Nanobody edits against a glutaredoxin

The target is glutaredoxin from Porcincola intestinalis: MKQVKAFILSGCPYCKKARLAYNELCENNASYREVPVDWILEDQQPDIADQYDYYYTPTMYVDEQKVYESHPGQTYEEIRDEVEKVLKAALA

The starting nanobody (VHH), numbered sequentially along its chain: EVQLVESGGGLVQAGGSLRLSCAASGSTSDVRYIGWYRQAPGKQRVVVASISIYGKIKYSNSVKGRFTISRDNAKNTVYLQMNSLKPEDTAVYYCWLLNFKGVNYWGQGTQVTVSS

Here is the predicted structure of the unmutated complex.
């Protein structure tokens, strides 16, 4: 089972939506709860975040490979689909 | 609100150099990244170089070793020193700022034309 790192910022609306989507997915599928997800606040841990190549949050890596990076205009449903792709990639 | 004003573009022979400047004004205390994008004719706007508020500098592979980004915090200015210019570097160069709220700000762009 692969590890997920999710880079976020304090006060980020898309990050809040991504966390809500993660919780929804885990409530509806027990296998997703088994995926180790490390939620990293860039603004609190910049030394860790600087090792990764991204600009927008949330950005999610599966075993150090970027799978999802946010962009403006995403709906909740689009964000949920991306988070689910990340969780599926970690289970593969 | 942030305003970005670029200068320093122009026409230059291949192998030559140009130095771009970008003065940032307004609400700049919330800056997370500042840097440069470029847009070549018929192509998408792409990142060239950036400086994070944490001090990390990034370059695209196509400019590594030829371009140097720097900033002067006292003047709220970022620079792009472009050496060993190639015709492929011909583009409109945009100063760019990304804040902690995820908002992008763009300058009006400055044309760089590299003739062979």
């Amino acid at each position: 089972m692969k590890q997920v790192k999710a880079f976020i910022l304090s006060g980020c609306p898309y990050c809040k939506k991504a966390r809500l989507a993660y919780n929804e997915l885990c409530e509806n599928n027990a296998s997703y709860r088994e995926v180790p997800v490390d939620w990293i606040l860039e603004d609190q841990q910049p030394d860790i975040a600087d090792q990764y190549d991204y600009y927008y949050t949330p950005t999610m890596y599966v075993d150090e490979q970027k799978v999802y990076e946010s962009h403006p205009g995403q709906t909740y449903e689009e964000i949920r689909d991306e988070v689910e792709k990340v969780l599926k990639a970690a289970l593969a | 609100e942030v305003q970005l004003v670029e200068s320093g573009g122009g026409l230059v022979q291949a192998g030559g150099s140009l130095r771009l400047s970008c003065a940032a004004s307004g609400s700049t205390s919330d800056v997370r990244y500042i840097g440069w994008y470029r847009q070549a004719p018929g192509k998408q706007r792409v990142v060239v170089a950036s400086i994070s508020i944490y001090g990390k500098i990034k370059y695209s592979n196509s400019v590594k070793g030829r371009f140097t980004i720097s900033r002067d915090n006292a003047k709220n200015t970022v620079y792009l020193q472009m050496n060993s210019l190639k015709p492929e570097d011909t583009a409109v160069y945009y100063c760019w700022l990304l804040n902690f709220k995820g908002v992008n700000y763009w300058g009006q762009g400055t044309q760089v034309t590299v003739s062979s």

Every structure and every effect on binding described here comes from computation, not from measurement.

Mutant 1. With the starting nanobody as the template, leucine in place of Tyr33 in CDR1 and phenylalanine in place of Asn104 in CDR3 are predicted to be very harmful. In the template, Tyr33 rests against the target's Tyr55, while Asn104 lies against the target's Tyr56 and hydrogen bonds to it. Phenylalanine's side chain cannot make that bond, which may matter, but the mutant has no reliable bound structure and neither edit can be singled out.

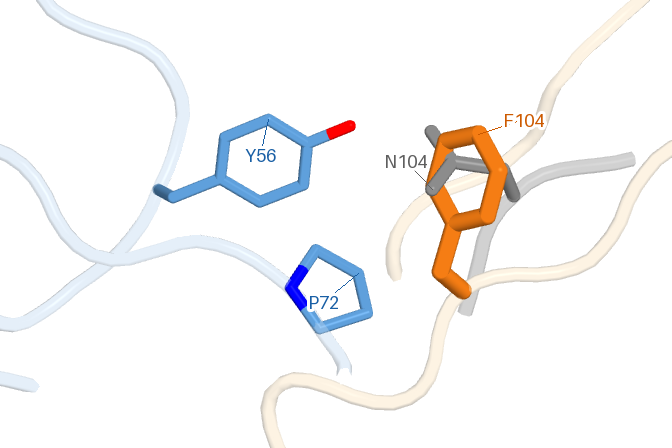
Phenylalanine in place of the binder's Asn104 near the target's Tyr56 and Pro72, with the old side chain gray, the new one orange and target residues blue. Here and below, any dashes link polar atoms that lie close in one sampled model; the text goes by what most predictions agree on, which may be fewer bonds.

Mutant 2. Tryptophan in place of Tyr33, with glutamate in place of Lys58 in CDR2, is also predicted to be very harmful, and the binder's placement becomes uncertain. The template's Lys58 forms a salt bridge with the target's Asp53, hydrogen bonds to the backbone of the target's Tyr54 and touches its Tyr55. Glutamate would set one negative charge beside another, a plausible cause, though the larger ring at position 33 could contribute.

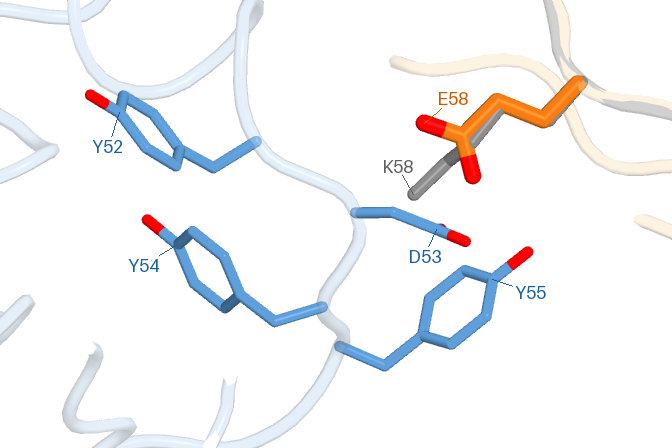
Glutamate in place of the binder's Lys58, overlaid on the template's pose, with the target's Tyr52, Asp53, Tyr54 and Tyr55.

Mutant 3. Threonine in place of the binder's Tyr54 in CDR2 is predicted to be harmful. The tyrosine hydrogen bonds to the target's Glu42 and lies across Glu42 and Pro46. Threonine gives up those contacts and instead touches and hydrogen bonds to the target's Asp50. The exchange suggests that this position needs a side chain long enough to reach Glu42 and Pro46.

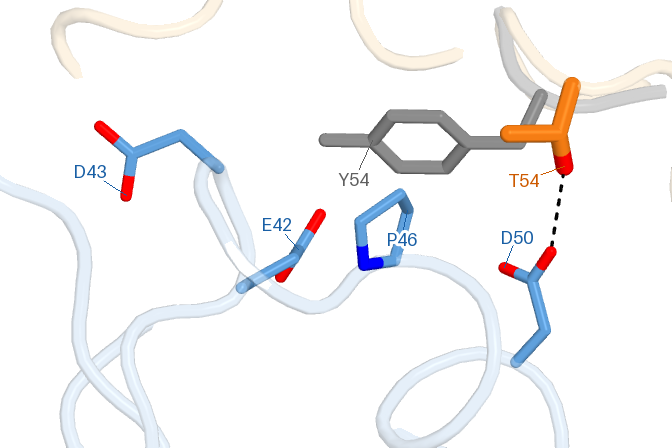
Threonine in place of the binder's Tyr54, with the target's Glu42, Asp43, Pro46 and Asp50.

Mutant 4. Glutamine in place of Arg32 in CDR1 and phenylalanine in place of Lys58 are together predicted to be severely harmful. The template's Arg32 touches the target's Leu9, forms a salt bridge with Glu42 and hydrogen bonds to the backbone of Tyr55. The edits remove the positive partners of both Glu42 and Asp53, which could explain why no dependable complex emerges.

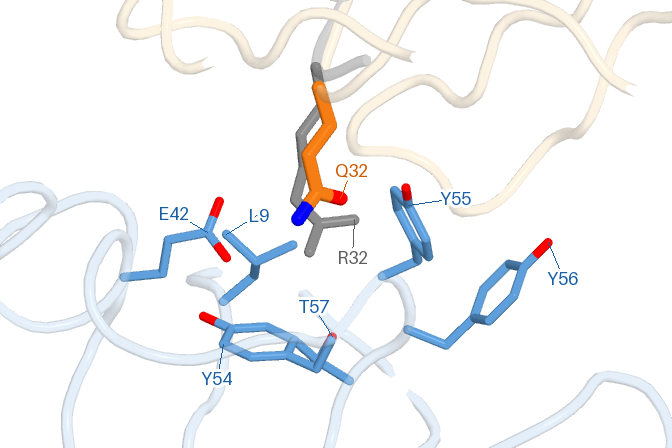
Glutamine in place of the binder's Arg32, overlaid on the template's pose, with the target's Leu9, Glu42 and Tyr54 through Thr57.

Mutant 5. This mutant has aspartate in place of Ser52 and arginine in place of Tyr54, both in CDR2, and the combination is predicted to be very harmful. Ser52 has no consistent contact with the target, whereas the binder's Tyr54 meets the target's Glu42 and Pro46. The new complex is too uncertain to show what either replacement does.

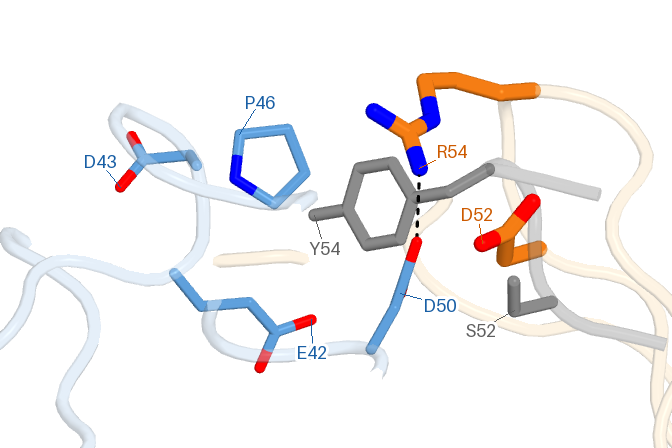
Arginine in place of the binder's Tyr54 and aspartate in place of its Ser52, with the target's Glu42, Asp43, Pro46 and Asp50.

Mutant 6. Proline in place of Lys56 in CDR2 is predicted to be very harmful by itself. The lysine lies against the target's Asp50 and hydrogen bonds to its backbone. Proline has no hydrogen bond donor and restricts the binder's own backbone, so either the missing bond or a distorted loop may be why the mutant finds no convincing position on the target.

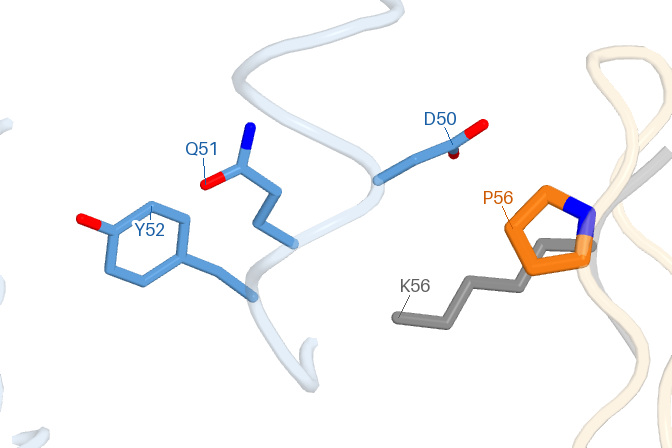
Proline in place of the binder's Lys56, overlaid on the template's pose, with the target's Asp50, Gln51 and Tyr52.

Mutant 7. Aspartate in place of Asn99 in CDR3 is predicted to be harmless, though it brings no gain. Neither side chain makes lasting contact with the target, which probably explains why the added negative charge is tolerated. The starting nanobody remains the template.

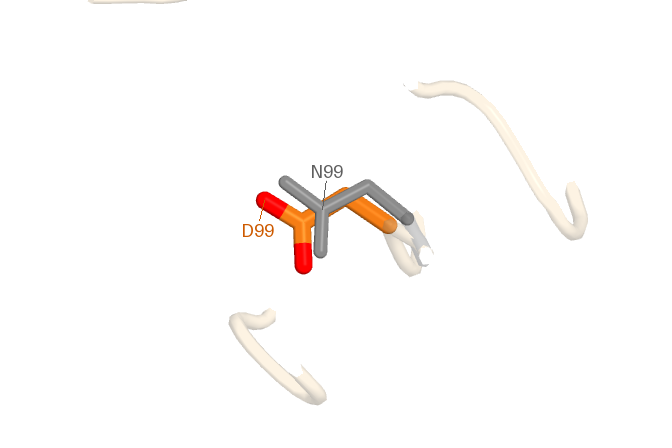
Aspartate in place of the binder's Asn99, with no target residue close enough to be drawn.

Mutant 8. With serine in place of Arg32 and glutamine in place of Lys58, the edits are predicted to be strongly harmful. Both replacements can hydrogen bond, but neither can maintain a salt bridge to the target's Glu42 or Asp53. As in mutant 4, no trustworthy complex results, suggesting that polarity is not enough at one or both positions.

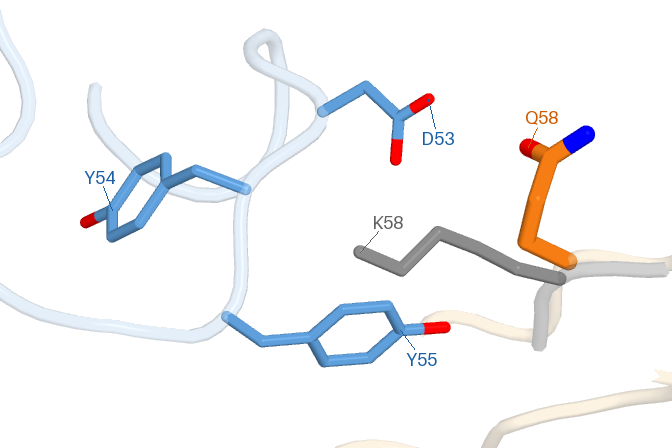
Glutamine in place of the binder's Lys58, overlaid on the template's pose, with the target's Asp53, Tyr54 and Tyr55.

Mutant 9. Tryptophan in place of Arg32 is predicted to be very harmful. With Lys58 intact, this mutant shows that replacing Arg32 alone can leave the binding mode unresolved. A rigid, uncharged ring might cover the target's Leu9, but it cannot reproduce arginine's salt bridge to Glu42 and may fit poorly beside the backbone of Tyr55.

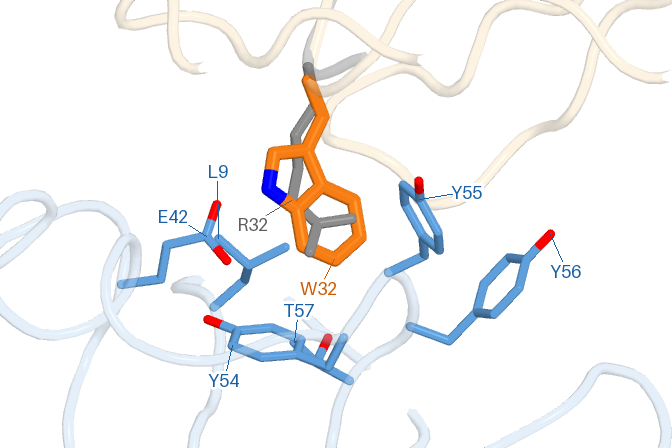
Tryptophan in place of the binder's Arg32, overlaid on the template's pose, with the target's Leu9, Glu42 and Tyr54 through Thr57.

Mutant 10. Arginine in place of the binder's Tyr54 is predicted to be helpful. It keeps the contact with the target's Pro46 and trades tyrosine's hydrogen bond to Glu42 for salt bridges with both Glu42 and Asp50. A long, positive side chain appears well suited to spanning these acids. The comparison also implicates Asp52 in mutant 5, perhaps because it brings negative charge toward an acidic surface. This mutant becomes the template.

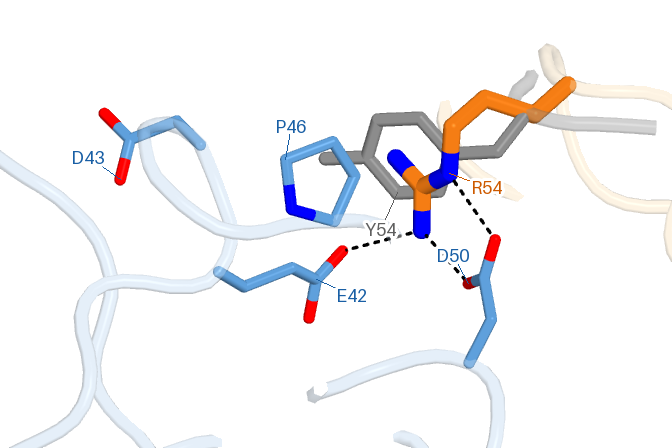
Arginine in place of the binder's Tyr54, with the target's Glu42, Asp43, Pro46 and Asp50.

Mutant 11. In CDR3, arginine in place of Lys101 and serine in place of Gly102 are jointly predicted to be helpful. Neither original residue engages the target consistently. Arg101 now grazes the target's Gly11, Cys12 and Pro13, while Ser102 rests against Tyr14 and hydrogen bonds to Thr57. The gain probably comes from extending the interface onto this patch, though it cannot be divided between the edits. Both are carried into the template.

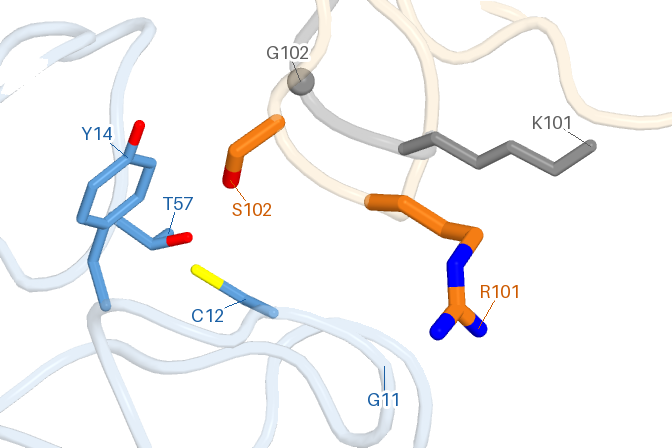
Serine in place of the binder's Gly102 and arginine in place of its Lys101, with the target's Gly11, Cys12, Tyr14 and Thr57.

Mutant 12. Asparagine in place of Arg101 is predicted to be very harmful. The light contact with the target's Gly11, Cys12 and Pro13 disappears, and the neighboring Ser102 of the binder loses its hydrogen bond to the target's Thr57. These losses seem small for so large an effect. The shorter side chain may change how the loop sits, but the contacts do not establish that.

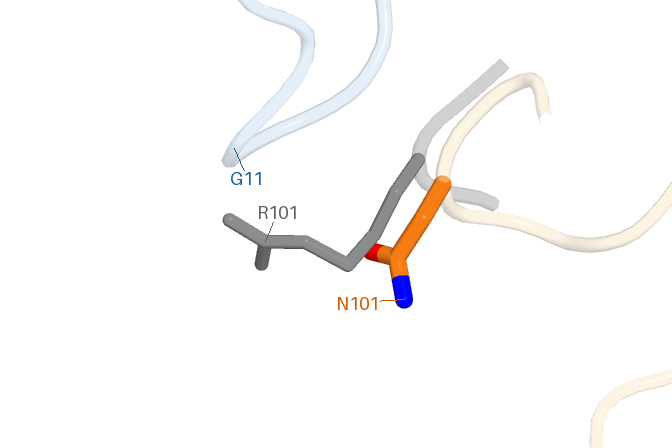
Asparagine in place of the binder's Arg101, with the target's Gly11.

Mutant 13. Valine in place of Arg32, combined with leucine in place of Phe100 in CDR3, is predicted to be severely harmful. Both original residues contact the target's Leu9, and both replacements are smaller. Valine also removes the charge that pairs with the target's Glu42. No reliable complex is obtained, and since Arg32 is already known to be sensitive in these models, little can be concluded about Leu100.

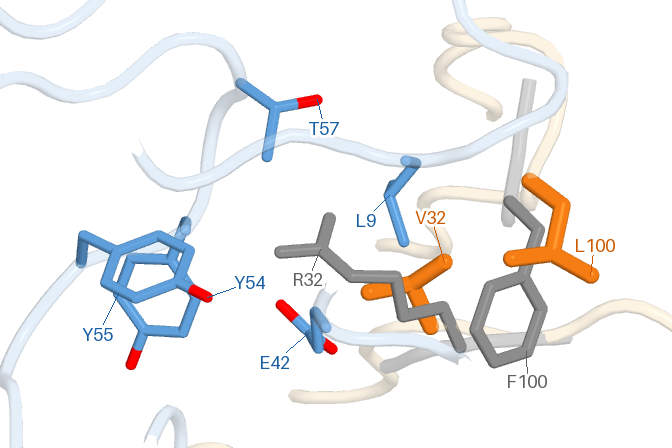
Valine in place of the binder's Arg32 and leucine in place of its Phe100, overlaid on the template's pose, with the target's Leu9, Glu42, Tyr54, Tyr55 and Thr57.

Mutant 14. Histidine in place of Tyr33 and glutamate in place of Asn104 are predicted to be helpful as a pair. His33 keeps the contact with the target's Tyr55. Glu104 preserves the contact and hydrogen bond with the target's Tyr56 and, being longer than asparagine, also reaches Pro72. Elsewhere, the binder's Arg54 settles against the target's Asp50, and its Ser102 against Cys12. A closer overall fit may explain the gain, with neither edit isolated. The template takes both.

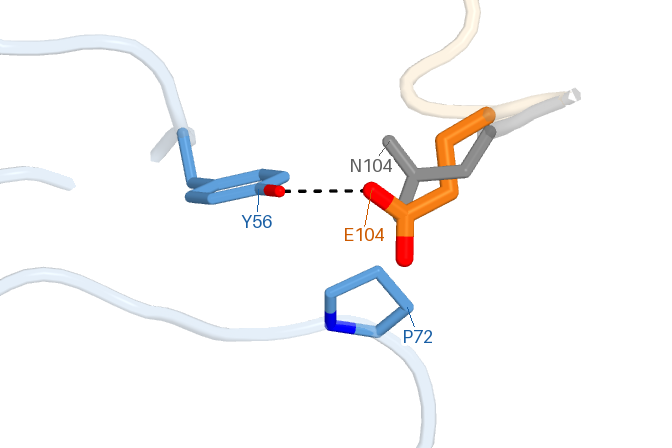
Glutamate in place of the binder's Asn104, with the target's Tyr56 and Pro72.

Mutant 15. Leucine in place of His33 is predicted to be harmless, leaving the template unchanged. Leucine still touches the target's Tyr55. The binder's Ser50 loses its contact and hydrogen bond with that tyrosine, and Arg54 sits less closely against the target's Asp50, but the binder's Tyr37 gains a hydrogen bond to the target's Tyr56. These shifts may offset one another. Tolerance of leucine here casts suspicion on Phe104 in mutant 1, although the template differs.

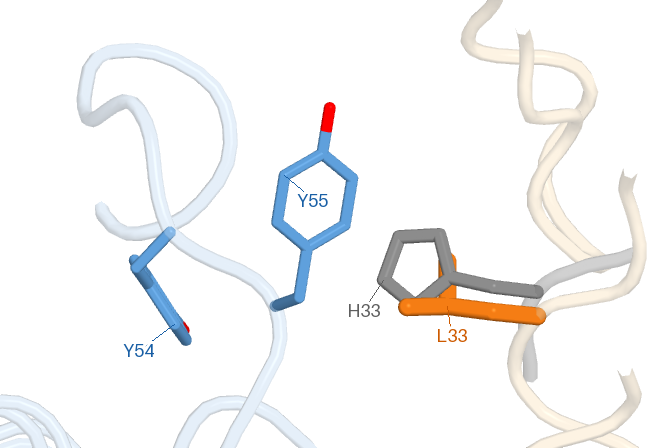
Leucine in place of the binder's His33, with the target's Tyr54 and Tyr55.

Mutant 16. Histidine in place of Lys56, along with methionine in place of Trp96 in CDR3, is predicted to be very harmful. The template's Lys56 hydrogen bonds to the backbone of the target's Asp50, and Trp96 lies against the target's Tyr55 and Tyr56. Histidine has less reach than lysine, and methionine lacks tryptophan's broad, flat surface. Either loss could account for the poorly defined complex.

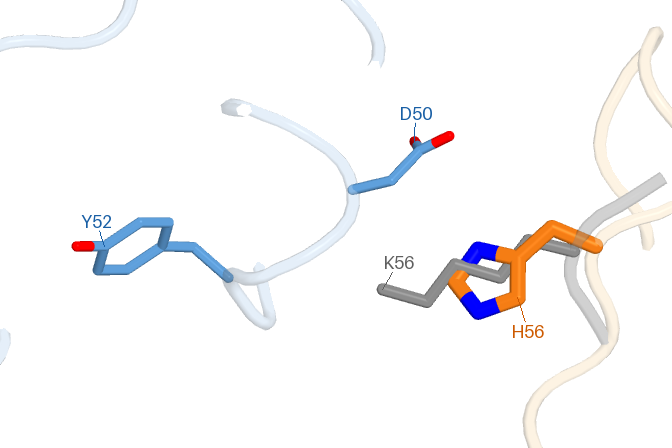
Histidine in place of the binder's Lys56, overlaid on the template's pose, with the target's Asp50 and Tyr52.

Mutant 17. Methionine in place of His33 and glutamine in place of Arg101 are predicted to be harmless together, but are not carried forward. Met33 stays against the target's Tyr55, and the binder's Ser50 and Arg54 lose the same contacts as in mutant 15. Gln101 rests on the target's Gly11 instead of brushing Gly11 through Pro13. Position 101 therefore seems not to require a charge in this setting, and length may be what separates glutamine from asparagine.

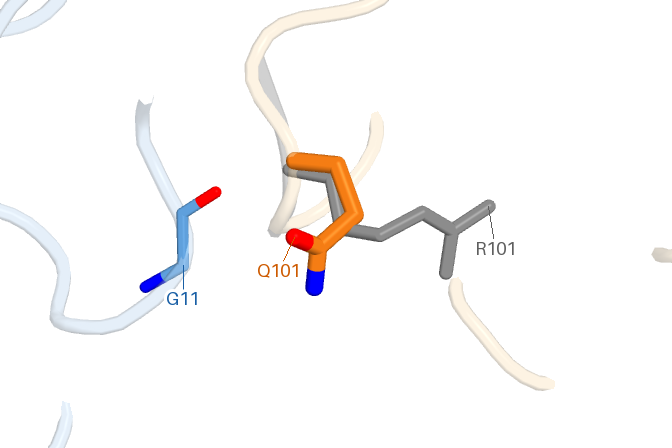
Glutamine in place of the binder's Arg101, with the target's Gly11.

Mutant 18. Tyrosine in place of Arg54, with phenylalanine in place of Leu98 in CDR3, is predicted to be very harmful. The first edit gives up the salt bridges to the target's Glu42 and Asp50, and the second enlarges a residue that already meets the target's Tyr55 and Tyr56. The mutant cannot be placed with any certainty. Because the starting nanobody accommodates tyrosine at position 54, crowding by Phe98 is a reasonable but untested explanation.

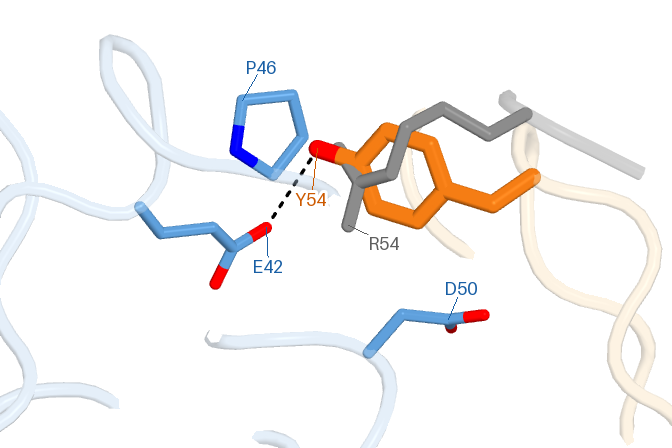
Tyrosine in place of the binder's Arg54, with the target's Glu42, Pro46 and Asp50.

Mutant 19. Methionine in place of Ser102 is predicted to be harmless and is not adopted. It keeps the contacts with the target's Cys12 and Tyr14 and spreads onto Tyr56, Thr57, His71 and Pro72, but forfeits serine's hydrogen bond to Thr57. The wider nonpolar contact may only just repay that loss.

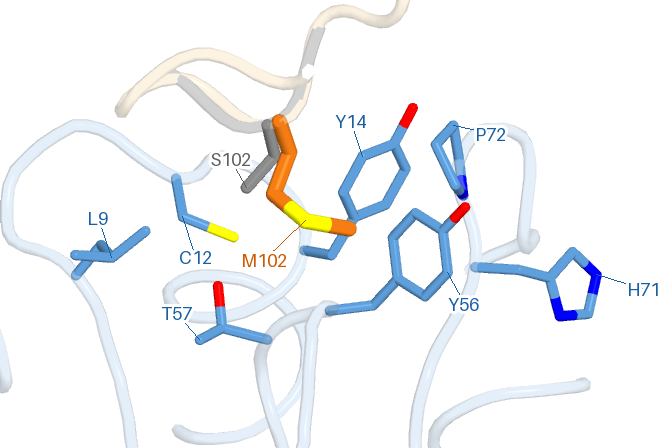
Methionine in place of the binder's Ser102, with the target's Leu9, Cys12, Tyr14, Tyr56, Thr57, His71 and Pro72.

The best design is mutant 14, which differs from the start at His33, Arg54, Arg101, Ser102 and Glu104. Its modelled interface is well defined, and it is predicted to bind far better than the starting nanobody.

Its sequence is: EVQLVESGGGLVQAGGSLRLSCAASGSTSDVRHIGWYRQAPGKQRVVVASISIRGKIKYSNSVKGRFTISRDNAKNTVYLQMNSLKPEDTAVYYCWLLNFRSVEYWGQGTQVTVSS

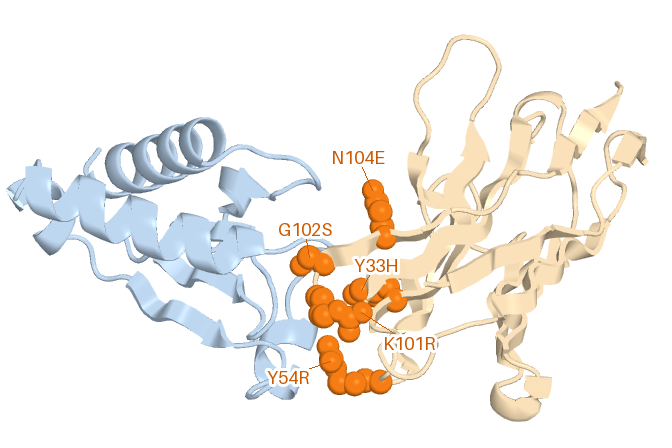
The whole final complex, with the target pale blue, the binder pale orange and the side chains that differ from the start as orange spheres.

Against this target, the predictions favor long, positive side chains facing the acidic residues. The binder's Arg32 pairs with the target's Glu42, Arg54 spans Glu42 and Asp50, and Lys58 pairs with Asp53, while Lys56 hydrogen bonds to the backbone of Asp50. Every mutant that replaces Arg32, Lys56 or Lys58 fares much worse, although Lys58 is never edited alone.

The predictions also favor covering the target's Tyr55 and Tyr56. The binder's Trp96 and Leu98 meet both, His33, Ser50 and the framework residue Val47 surround Tyr55, and Phe100 covers the target's Leu9 nearby. Position 33 accepts histidine, leucine or methionine. At position 104, a hydrogen bonding side chain appears to suit the target's Tyr56, with glutamate also reaching Pro72. Toward the target's Gly11, Cys12 and Tyr14, the models favor a fairly long polar residue at binder position 101, such as arginine or glutamine, and either serine or methionine at 102.

The edits to avoid in the binder, on these predictions, are tryptophan at 32, aspartate at 52 beside Arg54, threonine at 54, proline at 56 and asparagine at 101. Replacements of Lys58, Trp96, Leu98 and Phe100, and phenylalanine at 104, also call for caution, though the evidence against them comes only from paired edits.